# Mutating a minibinder against a DUF3572 family protein

The target was a DUF3572 family protein from Labrys.

Target sequence: MFRQTAGQAAQKQRAEEIATSALGFIAADEDRLNGFFTATGLSPDEIRSAAAKPGFLASVLQHVLSDEESAASFAAENGLSPEDLQRTAFQLGIRWD

Starting binder sequence: PPEEDLDPAERIVRRLERRFDRLSPDQQRALLFLIALDDPGGVEAFLEEQMRRHGRRRYRRMARKFRRMLRVIRRWRRQ

Modelled complex:
């Protein structure tokens, strides 16, 4: 009978907000954005199509976390601890190690 | 349209637009990026409205960064 509580829903929403910030982190810098298109192999139109599907934000955050320097810079800019990132990854079902 | 009928990208955009003044800088840039994927001219219009409502100086730097973002999007769109 355990259902998603208000606290769990708030944590999921916060995780999505953090992943939204990851998208902004990528978009803020020409080199990061070029790197994002290079790494995904997707055009802007294909990214728009991906954004219309579930899991897009999780994939964006996973991209940022896949590179240690990017993850560290993202966390610093957004005031996030490693624990915050680990919790967010768990809530979005992505692996971070 | 009601939020339940929006695709995930449209939901993000609507959510962020409602709260633009309260967003972190990264969240503001995410919003502009998502709008730019559909309609780059729409971002110019959105930024003009924000400058009109909240002061030109506050958003001038964002407009410059937006134009750099658009240059990248246009480059990859042509390839």
């Amino acid at each position: 009978m355990f259902r998603q509580t208000a606290g769990q829903a708030a944590q999921k929403q916060r995780a999505e907000e953090i992943a939204t910030s990851a998208l902004g982190f990528i978009a803020a810098d020409e080199d990061r954005l070029n790197g994002f298109f290079t790494a995904t192999g997707l055009s802007p139109d294909e990214i728009r199509s991906a954004a219309a599907k579930p899991g897009f934000l999780a994939s964006v955050l996973q991209h940022v976390l896949s590179d240690e320097e990017s993850a560290a810079s993202f966390a610093a800019e957004n005031g996030l601890s490693p624990e915050d990132l680990q919790r967010t990854a768990f809530q979005l079902g992505i692996r971070w190690d | 349209p009601p939020e339940e009928d929006l695709d995930p990208a449209e939901r993000i955009v609507r959510r962020l637009e409602r709260r633009f003044d309260r967003l972190s800088p990264d969240q503001q840039r995410a919003l502009l990026f998502l709008i730019a994927l559909d309609d780059p001219g729409g971002v110019e219009a959105f930024l003009e409205e924000q400058m009109r409502r909240h002061g030109r100086r506050r958003y001038r730097r964002m407009a410059r960064k937006f134009r750099r973002m658009l240059r990248v999007i246009r480059r990859w769109r042509r390839q």

Nothing was measured in a lab: every structure and outcome here was predicted by computer.

## 1. L37F/D38A

Once L37F/D38A was in the sequence, predicted affinity was far lower than for the starting binder, which remained the template. In binder helix 2, L37 had rested against target P44 and R48, while D38 formed a salt bridge with that arginine. The bulkier phenylalanine traded target R48 for I47, and alanine still touched R48 but could not pair with its charge. Either mutation could have done the damage.

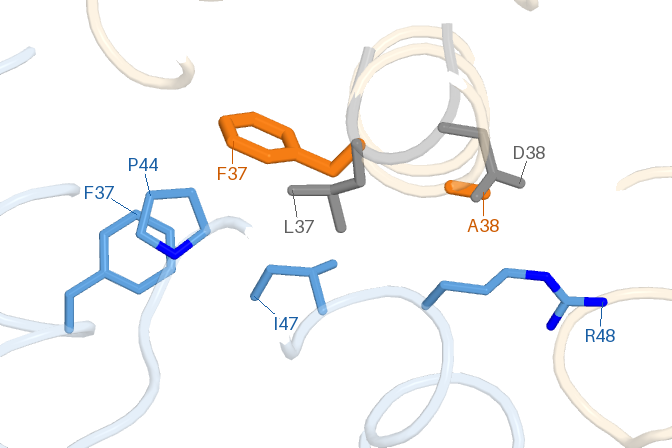
L37F/D38A beside target F37, P44, I47 and R48, with old side chains in gray, new ones in orange and target residues in blue. Each close-up shows one of several predicted models, with close polar atoms joined by dashes; the description keeps to bonds found in a majority of the models.

## 2. R71T

The R71T mutant was predicted to be roughly affinity-neutral. Binder R71, in helix 4, had formed a salt bridge with target E30, whereas threonine made no lasting contact. That bridge seemed dispensable, as charge pairs often are when water competes for both partners. The template kept R71.

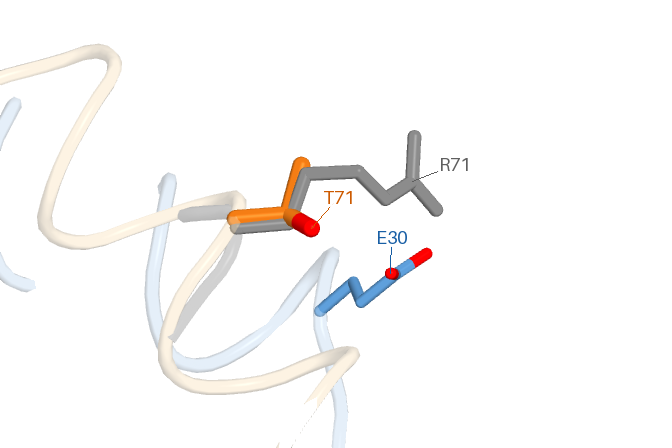
R71T with target E30.

## 3. R29Q

After R29Q, the computed affinity for the target was higher, and this design became the template. In binder helix 2, arginine had touched only target A28. Glutamine lay against target G24, A27 and A28 and hydrogen-bonded to the backbone of A27. A shorter, uncharged side chain may have suited this stretch of helix, whose small residues offered arginine no opposite charge.

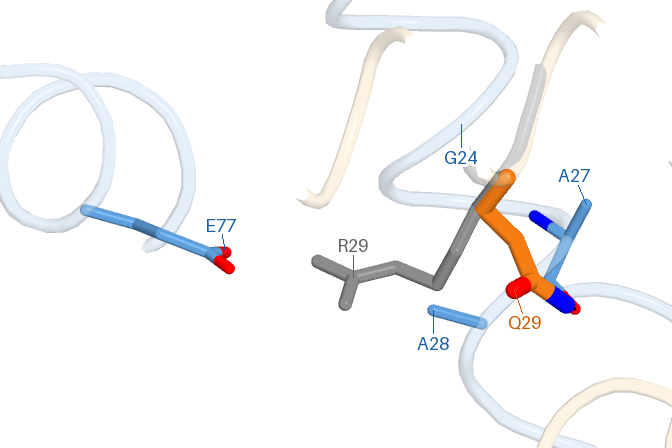
R29Q with target G24, A27, A28 and E77.

## 4. R19K

R19K in the binder left predicted binding about as it was. Arginine, in helix 1, had only grazed target E17, and lysine formed a salt bridge with it. Meanwhile, binder E10 lost its bridge to target R48, and binder Q29 no longer lay against target A27. The new charge pair brought no net benefit, and the mutation was not kept.

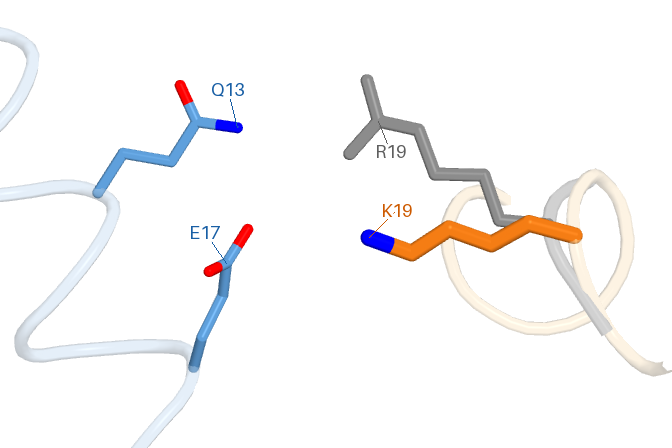
R19K with target Q13 and E17.

## 5. Q29M

When the binder underwent Q29M, its complex was expected to form about as readily. Methionine still covered target G24 and A28 but gave up the contact and hydrogen bond with A27. This suggested that the gain in design 3 owed more to removing arginine than to adding that bond. The template retained Q29.

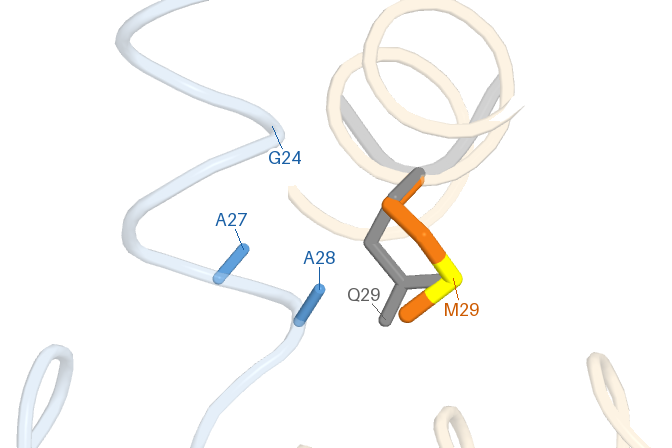
Q29M with target G24, A27 and A28.

## 6. E10Y/L16F

With E10Y/L16F in the sequence, modelled affinity was lower, and the pair was discarded. In binder helix 1, tyrosine replaced the E10 salt bridge to target R48 with contacts to target A51 and A52. Binder L16 had leaned on target T20, but phenylalanine found no stable partner.

Neighboring contacts changed too. Binder R11 and R15 gained bridges to target E16 and E17, while binder D7 lost its bridge to target R48 and binder A9 its backbone hydrogen bond to target A51. The effects of the two mutations could not be separated.

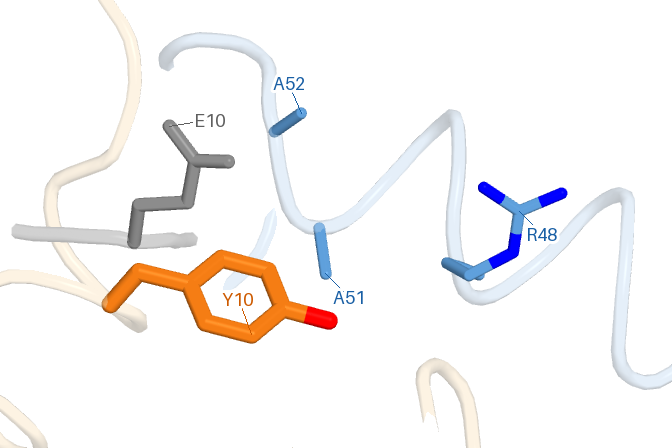
E10Y with target R48, A51 and A52.

## 7. L34K/K65E

The prediction classed L34K/K65E as strongly affinity-reducing, so the template stood. Binder L34, in helix 2, had sat against target L23, while binder K65, in helix 4, only brushed target A28. The mutant could not be placed reliably on the target, leaving no new contacts to interpret. Putting a charge into a hydrophobic contact was a plausible cause, although L34K was not tested alone.

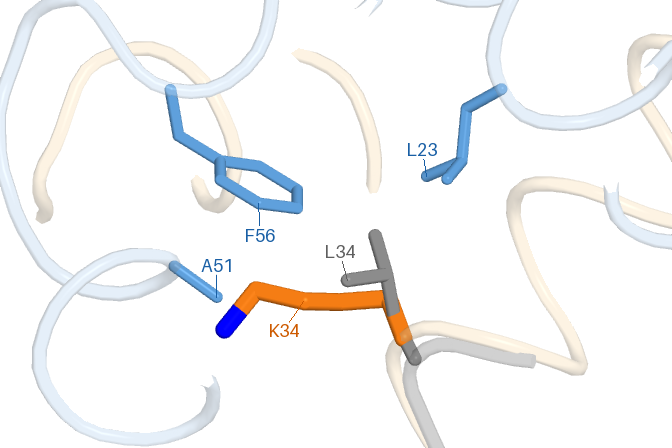
L34K with target L23, A51 and F56.

## 8. W76Y/R77Y

After W76Y/R77Y, predicted affinity was lower, and neither mutation was kept. In binder helix 4, W76 had hydrogen-bonded to target N34 and covered target F37, T38 and P44. The smaller tyrosine still bonded to N34 but no longer reached T38. At binder position 77, a salt bridge to target D45 became a hydrogen bond from an uncharged side chain. Reduced ring surface, the lost charge pair or both may have mattered.

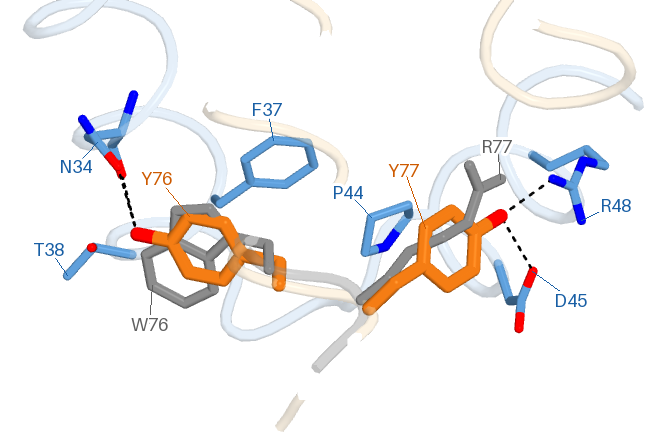
W76Y/R77Y with target N34, F37, T38, P44 and D45.

## 9. F33W

F33W in the binder greatly weakened predicted binding, and the template kept F33. This helix 2 phenylalanine had nestled among target L23, A27, L33, F37 and I47. With tryptophan, no trustworthy arrangement of the complex emerged. The hydrophobic pocket probably fitted one ring closely and had no room for a larger, fused pair.

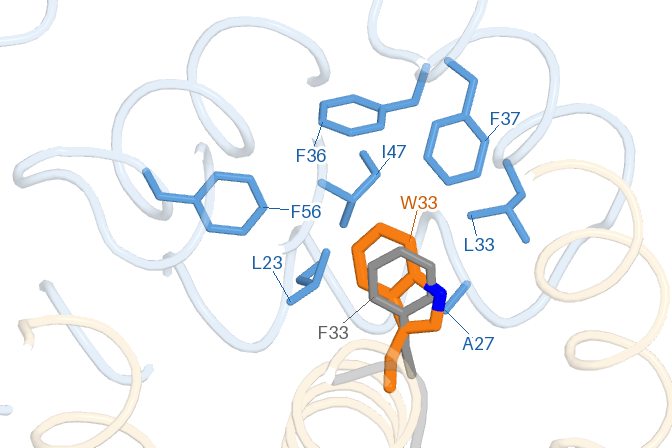
F33W with target L23, A27, L33, F37 and I47.

## 10. D26W

When the binder took on D26W, the complex was predicted to form far less readily, and the mutation was dropped. Binder D26, in helix 2, had lain against target S21, G24 and F25 and hydrogen-bonded to target N78, despite the like charge of nearby target E77. Tryptophan removed that repulsion and added contacts with target A28 and E77, but lost the hydrogen bond. The site appeared to value a compact polar group above extra contact.

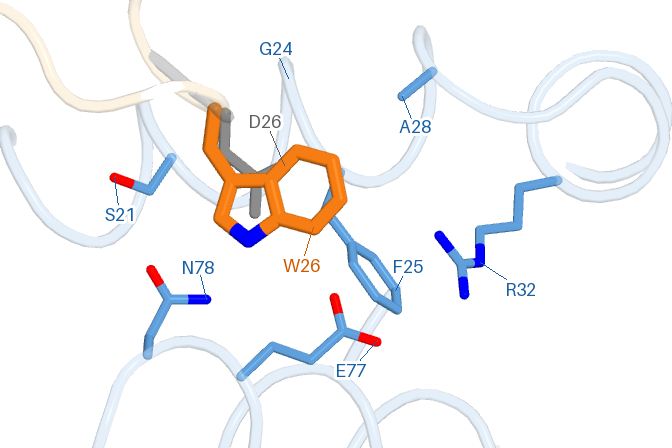
D26W with target S21, G24, F25, A28, E77 and N78.

## 11. D26Q/Q29Y

Once D26Q/Q29Y was in place, computed affinity was essentially unchanged, and the template stayed the same. Binder Q26 preserved the contacts with target S21, G24 and F25 and hydrogen-bonded to both E77 and N78, consistent with a polar preference there. Binder Y29 touched only target A28. Elsewhere, binder K65 gained a hydrogen bond to the backbone of target A28, and binder E10 lost its bridge to target R48. Both mutations may have been harmless, or their effects may have cancelled.

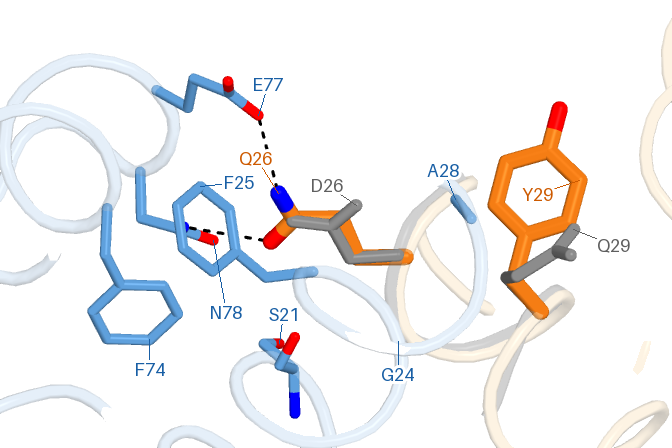
D26Q/Q29Y with target S21, G24, F25, A28, E77 and N78.

## 12. P8V/I73F

The P8V/I73F mutant came out approximately affinity-neutral in the prediction and was not carried forward. In binder helix 1, proline had touched target A52. Valine, which has the backbone NH that proline lacks, added a backbone hydrogen bond to A52 and reached target K53 and P54. In helix 4, phenylalanine extended the isoleucine's contact with target P44 to target L33 and F37. However, binder F33 lost touch with target F37, so the new ring may partly have redistributed existing contact.

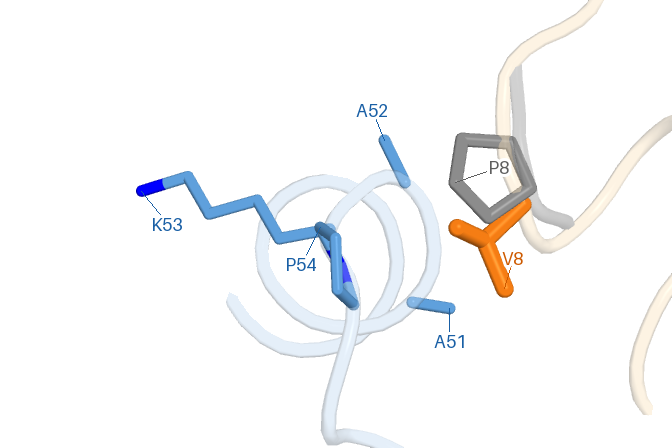
P8V with target A51, A52, K53 and P54.

## 13. I12L/V43A

After I12L/V43A, modelled affinity was higher, and this design, still carrying R29Q, became the template. At position 12 in binder helix 1, isoleucine and leucine both met target L57. At position 43 in helix 3, neither valine nor alanine made lasting contact with the target. The contacts did not explain the gain, and neither mutation could be credited alone.

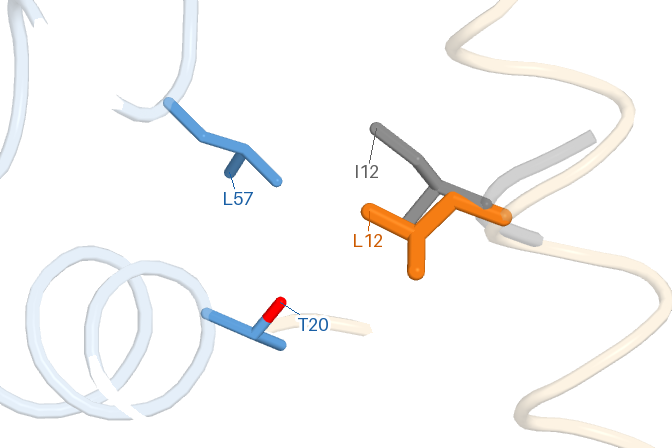
I12L with target T20 and L57.

## 14. L37A

L37A in the binder sharply weakened predicted binding and was rejected. Alanine held neither of the leucine's contacts with target P44 and R48, and the binder shifted on the target. Binder D7 lost target R48 and A52, and binder A9 lost its backbone hydrogen bond to target A51. The leucine's bulk thus seemed to help seat parts of the binder well beyond helix 2.

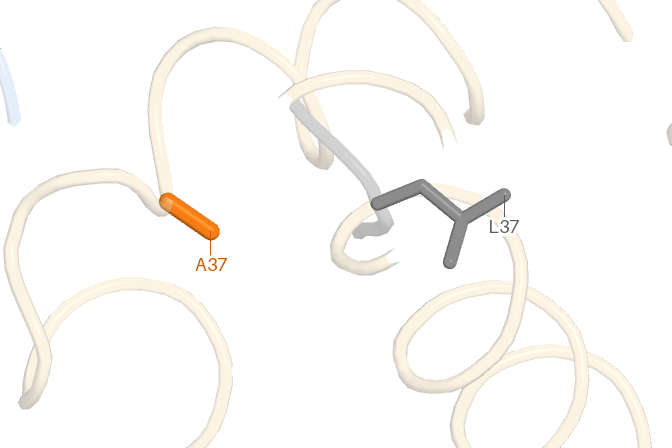
L37A, with the old binder superimposed on the new pose and no target residue near enough to draw.

## 15. A9K/R61E

When the binder underwent A9K/R61E, its complex was expected to form about as readily, so the template was retained. In helix 1, lysine kept the alanine's contact and hydrogen bond with target A51, understandably for a bond between backbones. Position 61, in helix 4, had no persistent target partner with either charge. Binder D7 and E10 both lost their bridges to target R48, and binder P8 gained target K53 and P54, with little net effect.

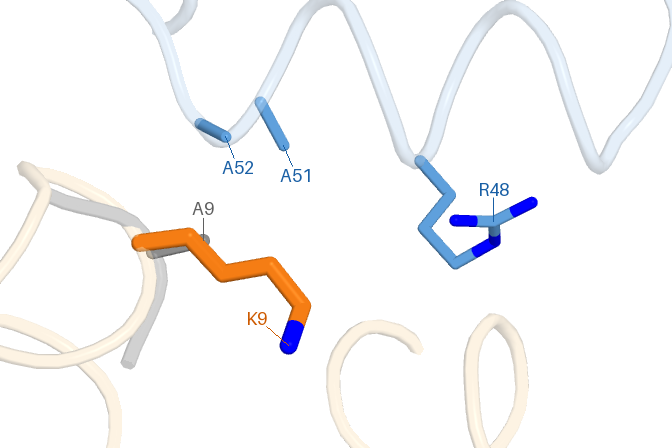
A9K with target R48, A51 and A52.

## 16. L37Y

Once L37Y was in the sequence, predicted affinity was far lower, and the template kept leucine. Tyrosine touched target I47 and R48 but gave up P44. Alanine had also fared badly here, as had phenylalanine alongside D38A. Together, these designs suggested a site fitted to a medium-sized aliphatic side chain, with alanine too small and rings the wrong shape.

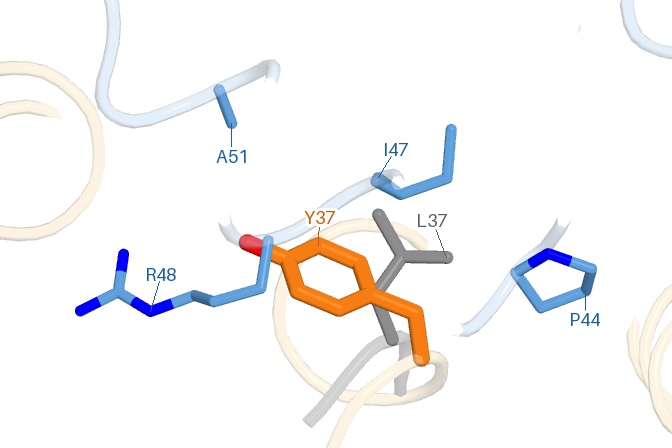
L37Y with target P44, I47, R48 and A51.

## 17. L16K

The L16K mutant was predicted to be affinity-reducing and was set aside. Lysine lost the leucine's contact with target T20. Binder D7 left target R48 and A52 for the backbone of target G55 and F56, while binder P8 moved from target A52 to E16. Contacts in this region had also rearranged in the design containing L16F, so leucine may have helped hold helix 1 in position.

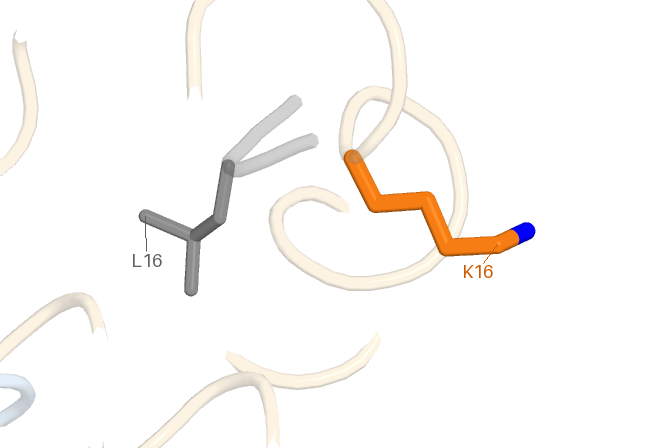
L16K, with the old binder overlaid on the new pose and no target residue close enough to show.

## What the predictions favored

The best binder was design 13, which carried I12L/R29Q/V43A and was predicted to bind far better than the starting sequence.

Final binder sequence: PPEEDLDPAERLVRRLERRFDRLSPDQQQALLFLIALDDPGGAEAFLEEQMRRHGRRRYRRMARKFRRMLRVIRRWRRQ

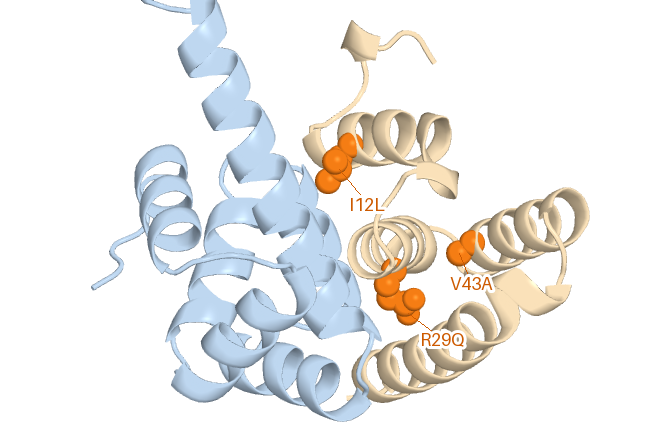
The whole final complex, with the target in pale blue, the binder in pale orange and side chains that differ from the start as orange spheres.

In this confidently predicted complex, binder helix 2 appeared to carry the core of the interface. The predictions favored phenylalanine at position 33, in the pocket formed by target L23, A27, L33, F37 and I47, and leucine at 37, against target P44 and R48. Binder position 26 seemed to need a polar side chain able to hydrogen-bond to target N78, while position 29 did better with uncharged glutamine or methionine than with arginine. In helix 1, leucine was favored at 16, against target T20.

Evidence from paired mutations was less direct. It supported keeping binder L34 against target L23, binder D38 paired with target R48, binder W76 across target F37, T38 and P44, and binder R77 paired with target D45. Binder L12 and A43 were favored together, for reasons the contacts left open.

The predictions argued against tryptophan at binder positions 26 and 33, alanine or aromatic rings at 37, and lysine at 16 and probably 34. Salt bridges from binder positions 7, 10, 19 and 71 could come or go with little net change. Overall, this target appeared to reward closely fitting side chains more than larger ones or additional contacts.